# Mutations in an antibody Fv against a Streptomyces helix-turn-helix regulator

The starting design is an antibody Fv modelled against a largely helical face of a Streptomyces helix-turn-helix transcriptional regulator.

Target: MEPRRNHDPASVRRKRIEAGLKQKELAFRVGISTPHMSSIEHGRVSPSPPVLLRLAAALGCEVPDLMPPHEAVSA

Starting design: VH: QVELVQSGAEVKKPGESLKISCKGSGYGFIFNQAGWVRQAPGKGLEWMGEIYTDDDDTEYSPSFQGQVTISADKSISTAYLQWSSLKASDTAMYYCARESDGIPGFAYWGQGTLVTVSS VL: DIALTQPASVSGSPGQSITISCTGTSSDVGWLKYLSWYQQHPGKAPKLMIYEATKRPSGVSNRFSGSKSGNTASLTISGLQAEDEADYYCSSYGSSPYETVFGGGTKLTVL

Here is the predicted structure of the unmutated complex.
Amino acid sequence: MEPRRNHDPASVRRKRIEAGLKQKELAFRVGISTPHMSSIEHGRVSPSPPVLLRLAAALGCEVPDLMPPHEAVSA
Amino acid sequence: QVELVQSGAEVKKPGESLKISCKGSGYGFIFNQAGWVRQAPGKGLEWMGEIYTDDDDTEYSPSFQGQVTISADKSISTAYLQWSSLKASDTAMYYCARESDGIPGFAYWGQGTLVTVSS
Amino acid sequence: DIALTQPASVSGSPGQSITISCTGTSSDVGWLKYLSWYQQHPGKAPKLMIYEATKRPSGVSNRFSGSKSGNTASLTISGLQAEDEADYYCSSYGSSPYETVFGGGTKLTVL
Repeated sequence: MEPRRNHDPASVRRKRIEAGLKQKELAFRVGISTPHMSSIEHGRVSPSPPVLLRLAAALGCEVPDLMPPHEAVSA
Repeated sequence: QVELVQSGAEVKKPGESLKISCKGSGYGFIFNQAGWVRQAPGKGLEWMGEIYTDDDDTEYSPSFQGQVTISADKSISTAYLQWSSLKASDTAMYYCARESDGIPGFAYWGQGTLVTVSS
Repeated sequence: DIALTQPASVSGSPGQSITISCTGTSSDVGWLKYLSWYQQHPGKAPKLMIYEATKRPSGVSNRFSGSKSGNTASLTISGLQAEDEADYYCSSYGSSPYETVFGGGTKLTVL
């Protein structure tokens, strides 16, 4: 059973690639380490709510776009 | 705890090739980043570049672009720094370094590899 | 490139507090968000002492503190001890291209 996460790792990676950003570039804009960004994209850790918000801003999308489908209804 | 272990000291002549290594290990360690930092004798620290293994992506300092090759082998958690033709000015201590997962900044450092190039 | 300027040396006596400065070439202080301080004893690898200008990693003595004002970051070492004698480097992420830069280093002598 997978640990519960506040994000969808595949969506985060997809949005980063679509935005043309390297992991280092996204990590820099968000204010986290590059290993932390890698762990988020692989589902090893959950981003904190503030980090999730900064991810959405840096990726040019909304927080629900980065969340698991069933938890994105009203974010 | 994360540990970075570098290959041993090297004594070389100008024009020779060299590849030095940095192997990462430790509980929970994921090999996804390695940086290289140069320190000439009696001088300060200089960032040379980094590799990010998720995307096989390498960044170089403008000062070192084209002067060295940074590469990695994820299967053995090892990063490499390589010269095709050493110069006397390459004499320096070379450190590998890595950020921790939660902290921007190099929290983990190898012990250093001393490279001496003398003609 | 952002250049980081440090004094070449500072000194102090045991028990005193000393401060090492790190000044960026830009009046835009965004680089301070990613500023780190490293301690390096002779023959040893650097050790991360401060990250994000003011935060201490686990295991670093609270005698070491970071601060920022204007375009300058500062490392303060209180209760100076002989083992604090070392070289100290500030570092930040560069802007474009996304490179890392180090200051020139400061030699701390404990008298």

All structures are computer-generated, and binding effects are predicted from them, not measured. Antibody residues are marked VH or VL and numbered sequentially along each chain; unmarked residues belong to the target.

CDR-H1 lies against Pro35, Ser38 and Arg44. The acidic CDR-H2 meets Gln23 and the basic Arg13, Arg16, Lys22 and Lys24. CDR-H3 follows Ser33 to Pro35, while VL tyrosines cover Lys24, Glu25 and Phe28.

(1) VL Gly94→Ile adds a branched side chain at a CDR-L3 position with no stable target contact. Predicted binding improves. The isoleucine only grazes Phe28, but CDR-H2 contacts shift: VH Asp55 gains a hydrogen bond to the Gln23 backbone and VH Asp57 meets Lys24, while salt bridges from VH Asp55 to Arg13 and VH Glu59 to Lys22 disappear. The benefit may come from reseating the Fv. The mutation is kept.

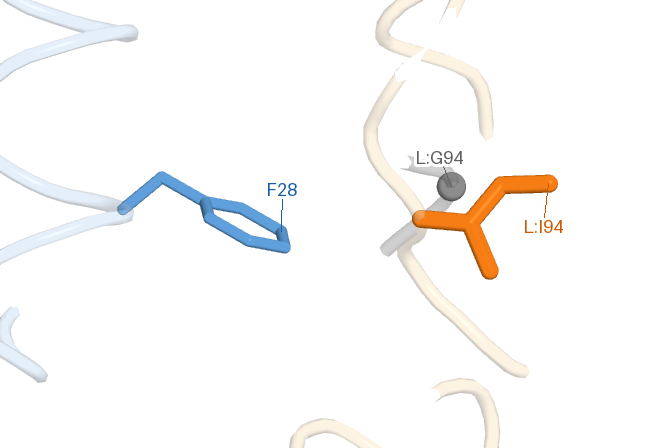
VL Gly94→Ile beside Phe28, with the old residue in gray, the new in orange and the target in blue. Only one of the repeated predictions is pictured each time, with dashes for its possible hydrogen bonds; some don't hold up in repeat predictions, and the text doesn't count them.

(2) VL Tyr93→Lys replaces a CDR-L3 ring resting against Phe28. The computed verdict is no real difference, and tyrosine stays. Lysine also lies against Phe28, its methylene chain perhaps substituting for the ring. VH Asp55 loses its Arg16 salt bridge at no evident cost.

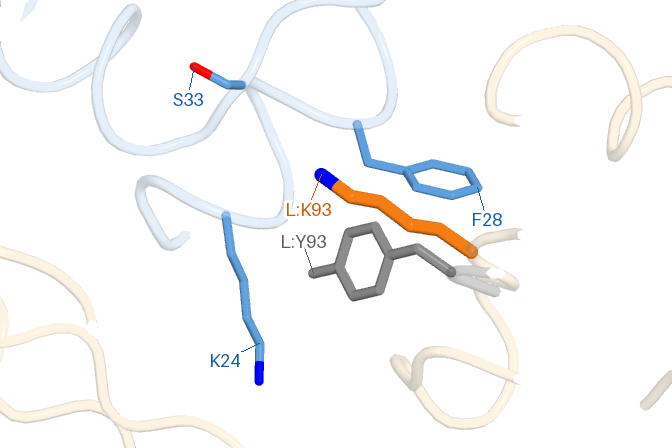
VL Tyr93→Lys with target Lys24, Phe28 and Ser33.

(3) VL Tyr98→Arg exchanges the CDR-L3 ring spanning Lys24, Glu25 and Phe28 for a flexible cation. Modelled engagement of the target wanes sharply. The mutant cannot be placed reliably, so its contacts are unknown. Losing a broad aromatic surface and adding positive charge near Lys24 are plausible causes.

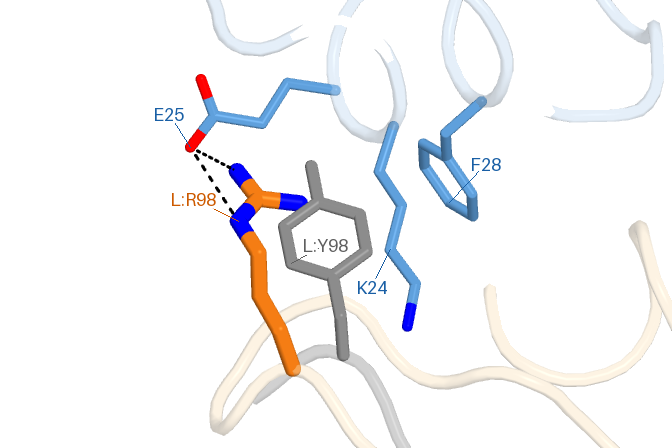
VL Tyr98→Arg with target Lys24, Glu25 and Phe28.

(4) VH Gly28→Ala, VH Glu99→Asp, VL Tyr93→Glu and VL Tyr98→Arg come together. The glycine has no lasting contact, the glutamate touches Ser33 and Pro35, and both tyrosines meet Phe28. When these mutations enter the best design so far, predicted binding weakens. The VH Ala28 backbone hydrogen-bonds to Arg44, but VH Asp99 keeps only Pro35, VL Arg98 keeps only Lys24, and VL Glu93 disengages. Uncovering Phe28 may contribute, though individual effects cannot be separated.

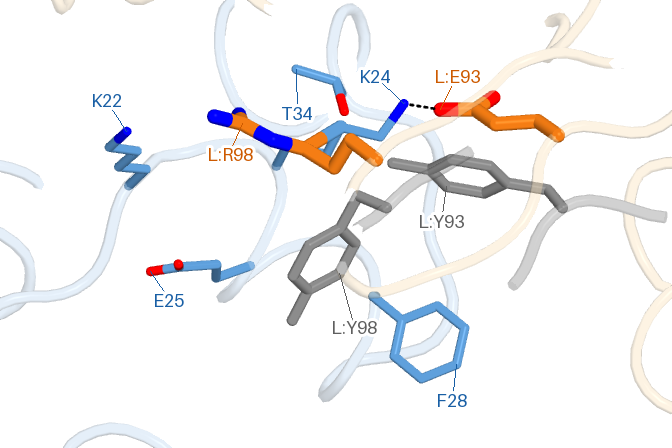
VL Tyr98→Arg and VL Tyr93→Glu with target Lys24, Glu25 and Phe28.

(5) VH Arg98→Tyr alters a CDR-H3 residue lying against Pro35. Binding is predicted to suffer. Tyrosine makes no persistent contact, and CDR-H1 shifts toward Thr34, giving up its Arg44 contact and Ser38 hydrogen bond. Arginine may help position that neighboring loop.

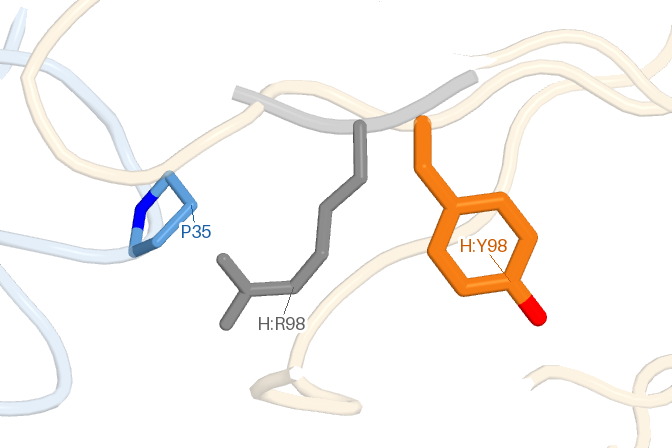
VH Arg98→Tyr with target Pro35.

(6) VH Gly28→Ser changes a CDR-H1 position with no regular target partner. The prediction is a tie, and glycine stays. Serine finds no partner either, suggesting that a small side chain here matters little.

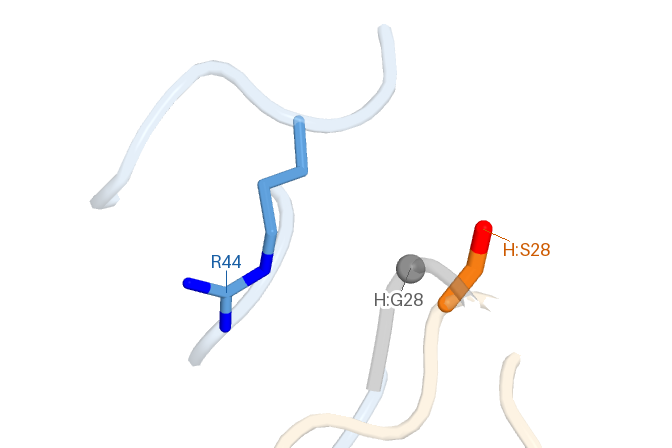
VH Gly28→Ser with target Arg44.

(7) VH Asp55→Gly removes a CDR-H2 carboxylate that pairs with Arg16 and hydrogen-bonds to the Gln23 backbone. Computed engagement falls steeply, and no dependable binding arrangement emerges. Because mutant 2 tolerates losing the Arg16 bridge, the missing backbone bond or glycine's flexibility is the likelier cause.

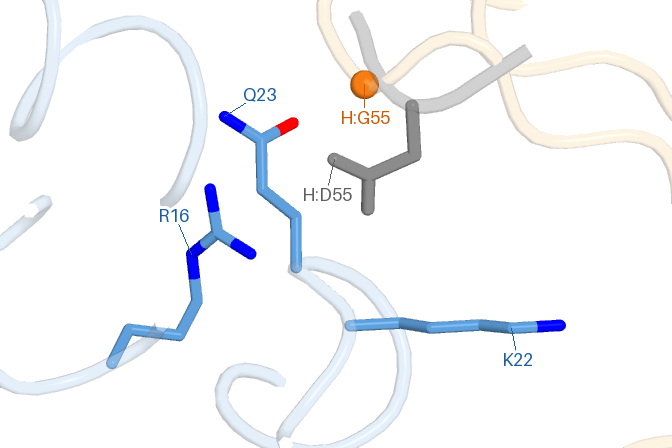
VH Asp55→Gly with target Arg16, Lys22 and Gln23.

(8) VH Pro104→Thr replaces a CDR-H3 proline that just brushes Ser33. Introduced into the best design so far, it improves predicted binding. Threonine settles against Ile32 and Ser33, while VH Asp55 loses its Arg16 bridge. Releasing the proline's backbone constraint probably lets the loop fit more closely. The mutation is carried forward.

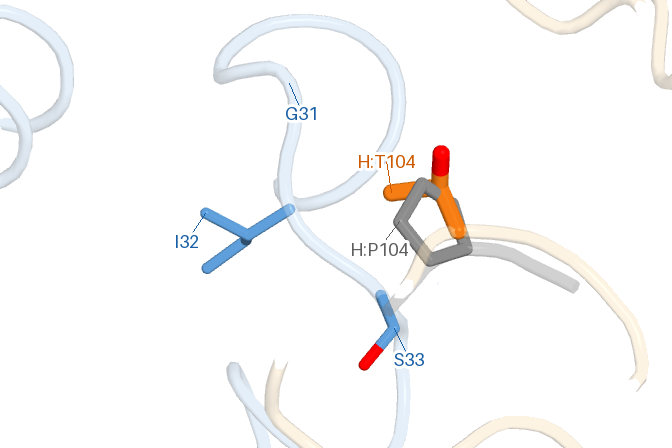
VH Pro104→Thr with target Gly31, Ile32 and Ser33.

(9) VH Asp54→Ser shortens a CDR-H2 residue that hydrogen-bonds to Gln23, Ser38 and His42. Predicted binding suffers badly. Serine retains only the Ser38 bond; a short hydroxyl apparently cannot link the partners that a carboxylate reaches.

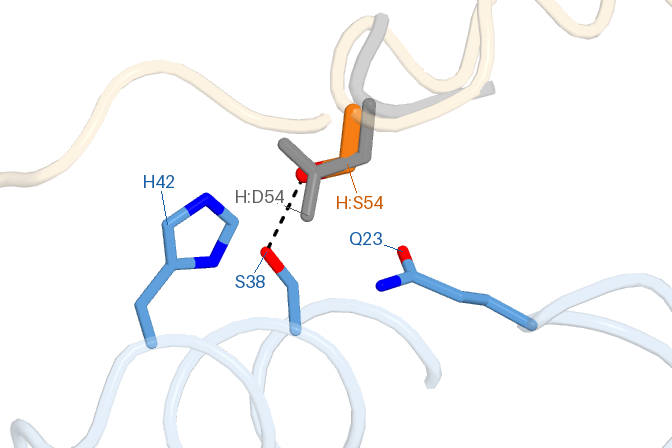
VH Asp54→Ser with target Gln23, Ser38 and His42.

(10) VL Lys33→Asn changes a CDR-L1 residue in glancing contact with Phe28 and Arg29. The computed verdict is weaker binding. Asparagine holds neither contact. Lysine's reach or charge may help, although such faint contacts explain the result only partly.

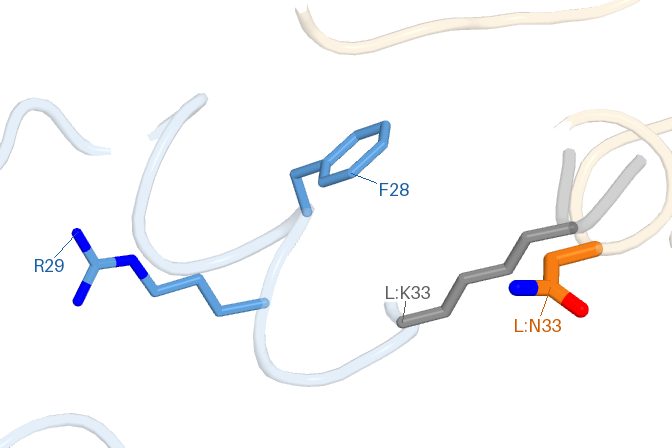
VL Lys33→Asn with target Phe28 and Arg29.

(11) VH Ile103→Trp enlarges a CDR-H3 residue that skims Ser33. Modelled engagement persists essentially unchanged, and isoleucine stays. Tryptophan also only skims Ser33, so its bulk seems unused. A backbone hydrogen bond to Ser33 passes from VH Asp101 to VH Gly102.

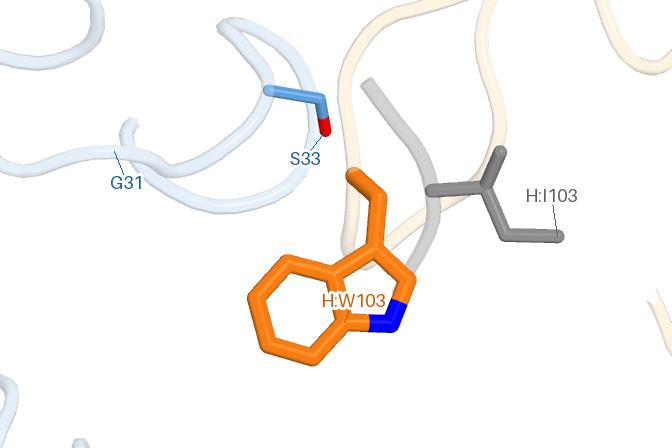
VH Ile103→Trp with target Gly31 and Ser33.

(12) VH Asp54→Lys, VH Asp55→Arg, VL Ile94→Met and VL Tyr98→Gln alter both aspartates bonded to Gln23 and two residues beside Phe28. With these in the best design so far, predicted binding is greatly weakened, and the complex has no trustworthy geometry. Charge reversal near a basic target patch and loss of the tyrosine ring are both plausible causes.

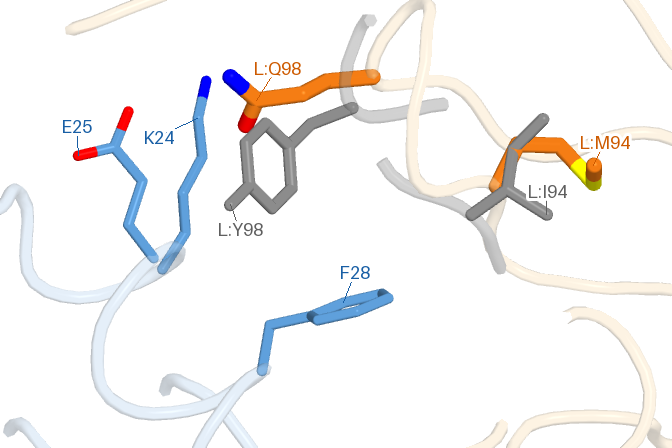
VL Tyr98→Gln and VL Ile94→Met, overlaid on the earlier design's pose, with target Lys24, Glu25 and Phe28.

(13) VH Ser100→Asp, VH Asp101→Asn, VH Ile103→Val and VL Tyr93→Val are combined. The original VH residues border Ser33, VH Asp101 also engages His36 and Ser39, and the tyrosine meets Phe28. Binding is expected to suffer heavily. Yet all four replacements keep their predecessors' contacts, and elsewhere VH Asp57 loses close contact with Lys24 while VH Asp55 regains Arg16. The contacts do not explain so large a drop.

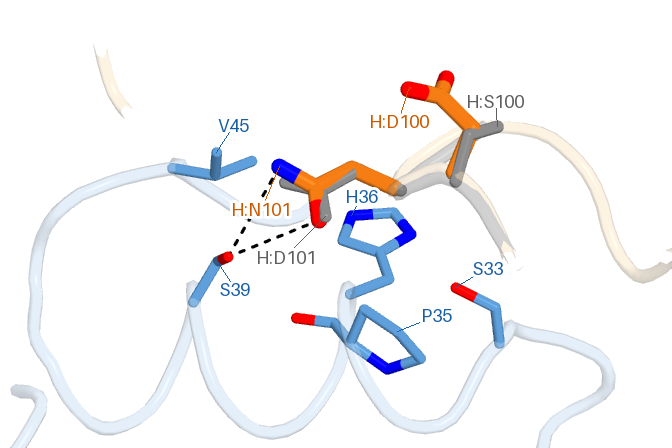
VH Asp101→Asn and VH Ser100→Asp with target Ser33, Pro35, His36 and Ser39.

(14) VH Asn32→Tyr enlarges a CDR-H1 residue that sits against Pro35 and hydrogen-bonds to Ser38. The prediction is far weaker binding, with the Fv's placement left uncertain. The ring is probably too bulky for this spot against the helix.

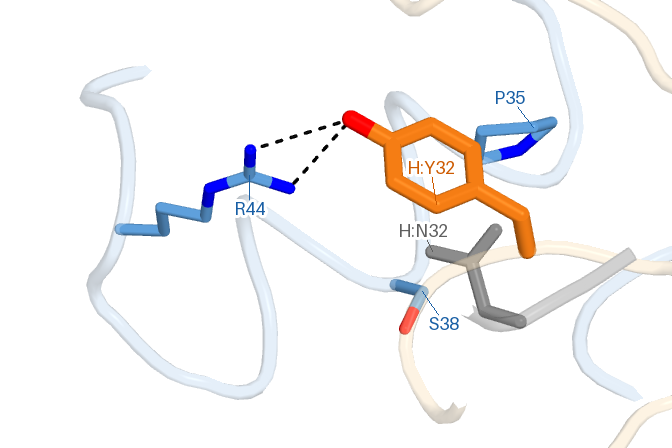
VH Asn32→Tyr with target Pro35, Ser38 and Arg44.

(15) VH Ile30→Val, VH Asp101→Glu, VL Tyr93→Lys and VL Glu99→Ile come together. Beforehand, the isoleucine touches Arg44, the aspartate Ser33, His36 and Ser39, and the tyrosine Phe28; VL Glu99 has no consistent partner. Modelled engagement strengthens, and all four are kept. The same partners remain, while VH Glu101 adds Pro35 but loses a backbone bond to His36, and VH Glu99 bonds to the Thr34 backbone. The longer side chain of VH Glu101 may help, but no single mutation can be credited.

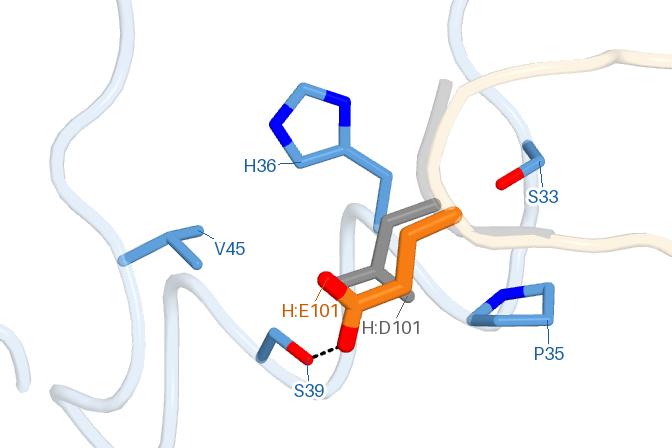
VH Asp101→Glu with target Ser33, Pro35, His36 and Ser39.

(16) VH Val30→Tyr, VH Asn32→Trp, VL Ile94→Val and VL Ser95→Phe alter CDR-H1 contacts with Pro35, Ser38 and Arg44, and CDR-L3 contacts with Phe28. Added to the best design so far, they weaken predicted binding severely. The contacts survive, and VH Trp32 also reaches Arg44. Crowding by the new rings would agree with mutant 14, but the contacts alone do not establish it.

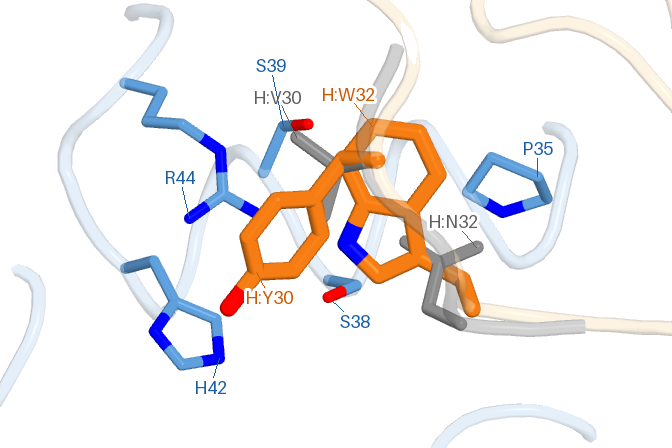
VH Asn32→Trp and VH Val30→Tyr with target Pro35, Ser38, His42 and Arg44.

(17) VL Lys33→Asn recurs, with the lysine now lightly touching Gly31 as well as Phe28 and Arg29. Computed engagement wanes. Asparagine again loses contact, although VH Glu101 gains a backbone bond to His36. The agreement with mutant 10 suggests that lysine's length or charge is useful here.

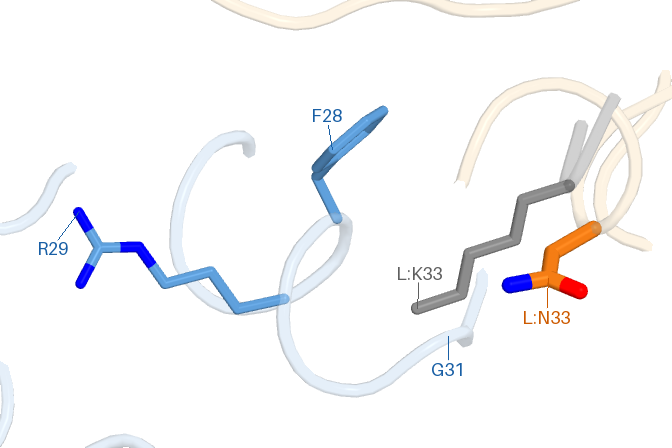
VL Lys33→Asn with target Phe28, Arg29 and Gly31.

The best design overall is mutant 15, predicted to bind far better than the start, with a confidently modelled interface. It carries VH Ile30→Val, VH Asp101→Glu, VH Pro104→Thr, VL Tyr93→Lys, VL Gly94→Ile and VL Glu99→Ile.

Final design: VH: QVELVQSGAEVKKPGESLKISCKGSGYGFVFNQAGWVRQAPGKGLEWMGEIYTDDDDTEYSPSFQGQVTISADKSISTAYLQWSSLKASDTAMYYCARESEGITGFAYWGQGTLVTVSS VL: DIALTQPASVSGSPGQSITISCTGTSSDVGWLKYLSWYQQHPGKAPKLMIYEATKRPSGVSNRFSGSKSGNTASLTISGLQAEDEADYYCSSKISSPYITVFGGGTKLTVL

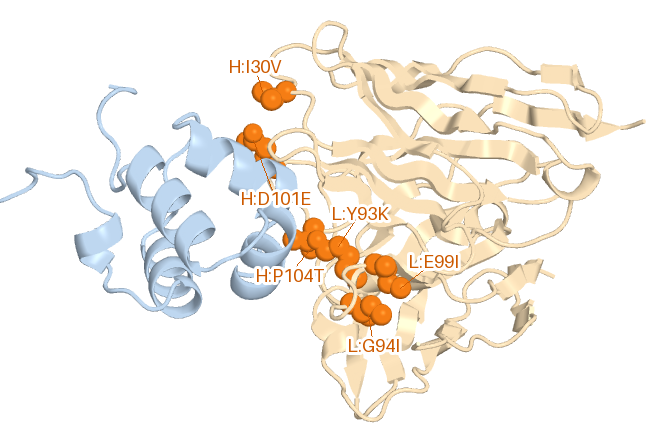
The final complex, with the target pale blue, the Fv pale orange and side chains that differ from the start as orange spheres.

Against this target, the predictions favor an acidic CDR-H2, with VH Asp54 linking Gln23, Ser38 and His42, VH Asp55 holding the Gln23 backbone, and VH Asp57 and VH Glu59 pairing with target lysines. Around Pro35 they favor a compact, polar VH Asn32 and a long VH Arg98. CDR-H3 does best with backbone hydrogen bonds to Ser33 and with VH Thr104 against Ile32 and Ser33. Near Phe28, the preferred residues are aromatic VL Tyr98, branched VL Ile94 and long, basic VL Lys33, while VL position 93 accepts tyrosine or lysine.

The predictions disfavor removing the carboxylate at VH 54 or 55, placing large rings at VH 32 or tyrosine at VH 98, exchanging VL Tyr98 for arginine, and shortening VL Lys33 to asparagine.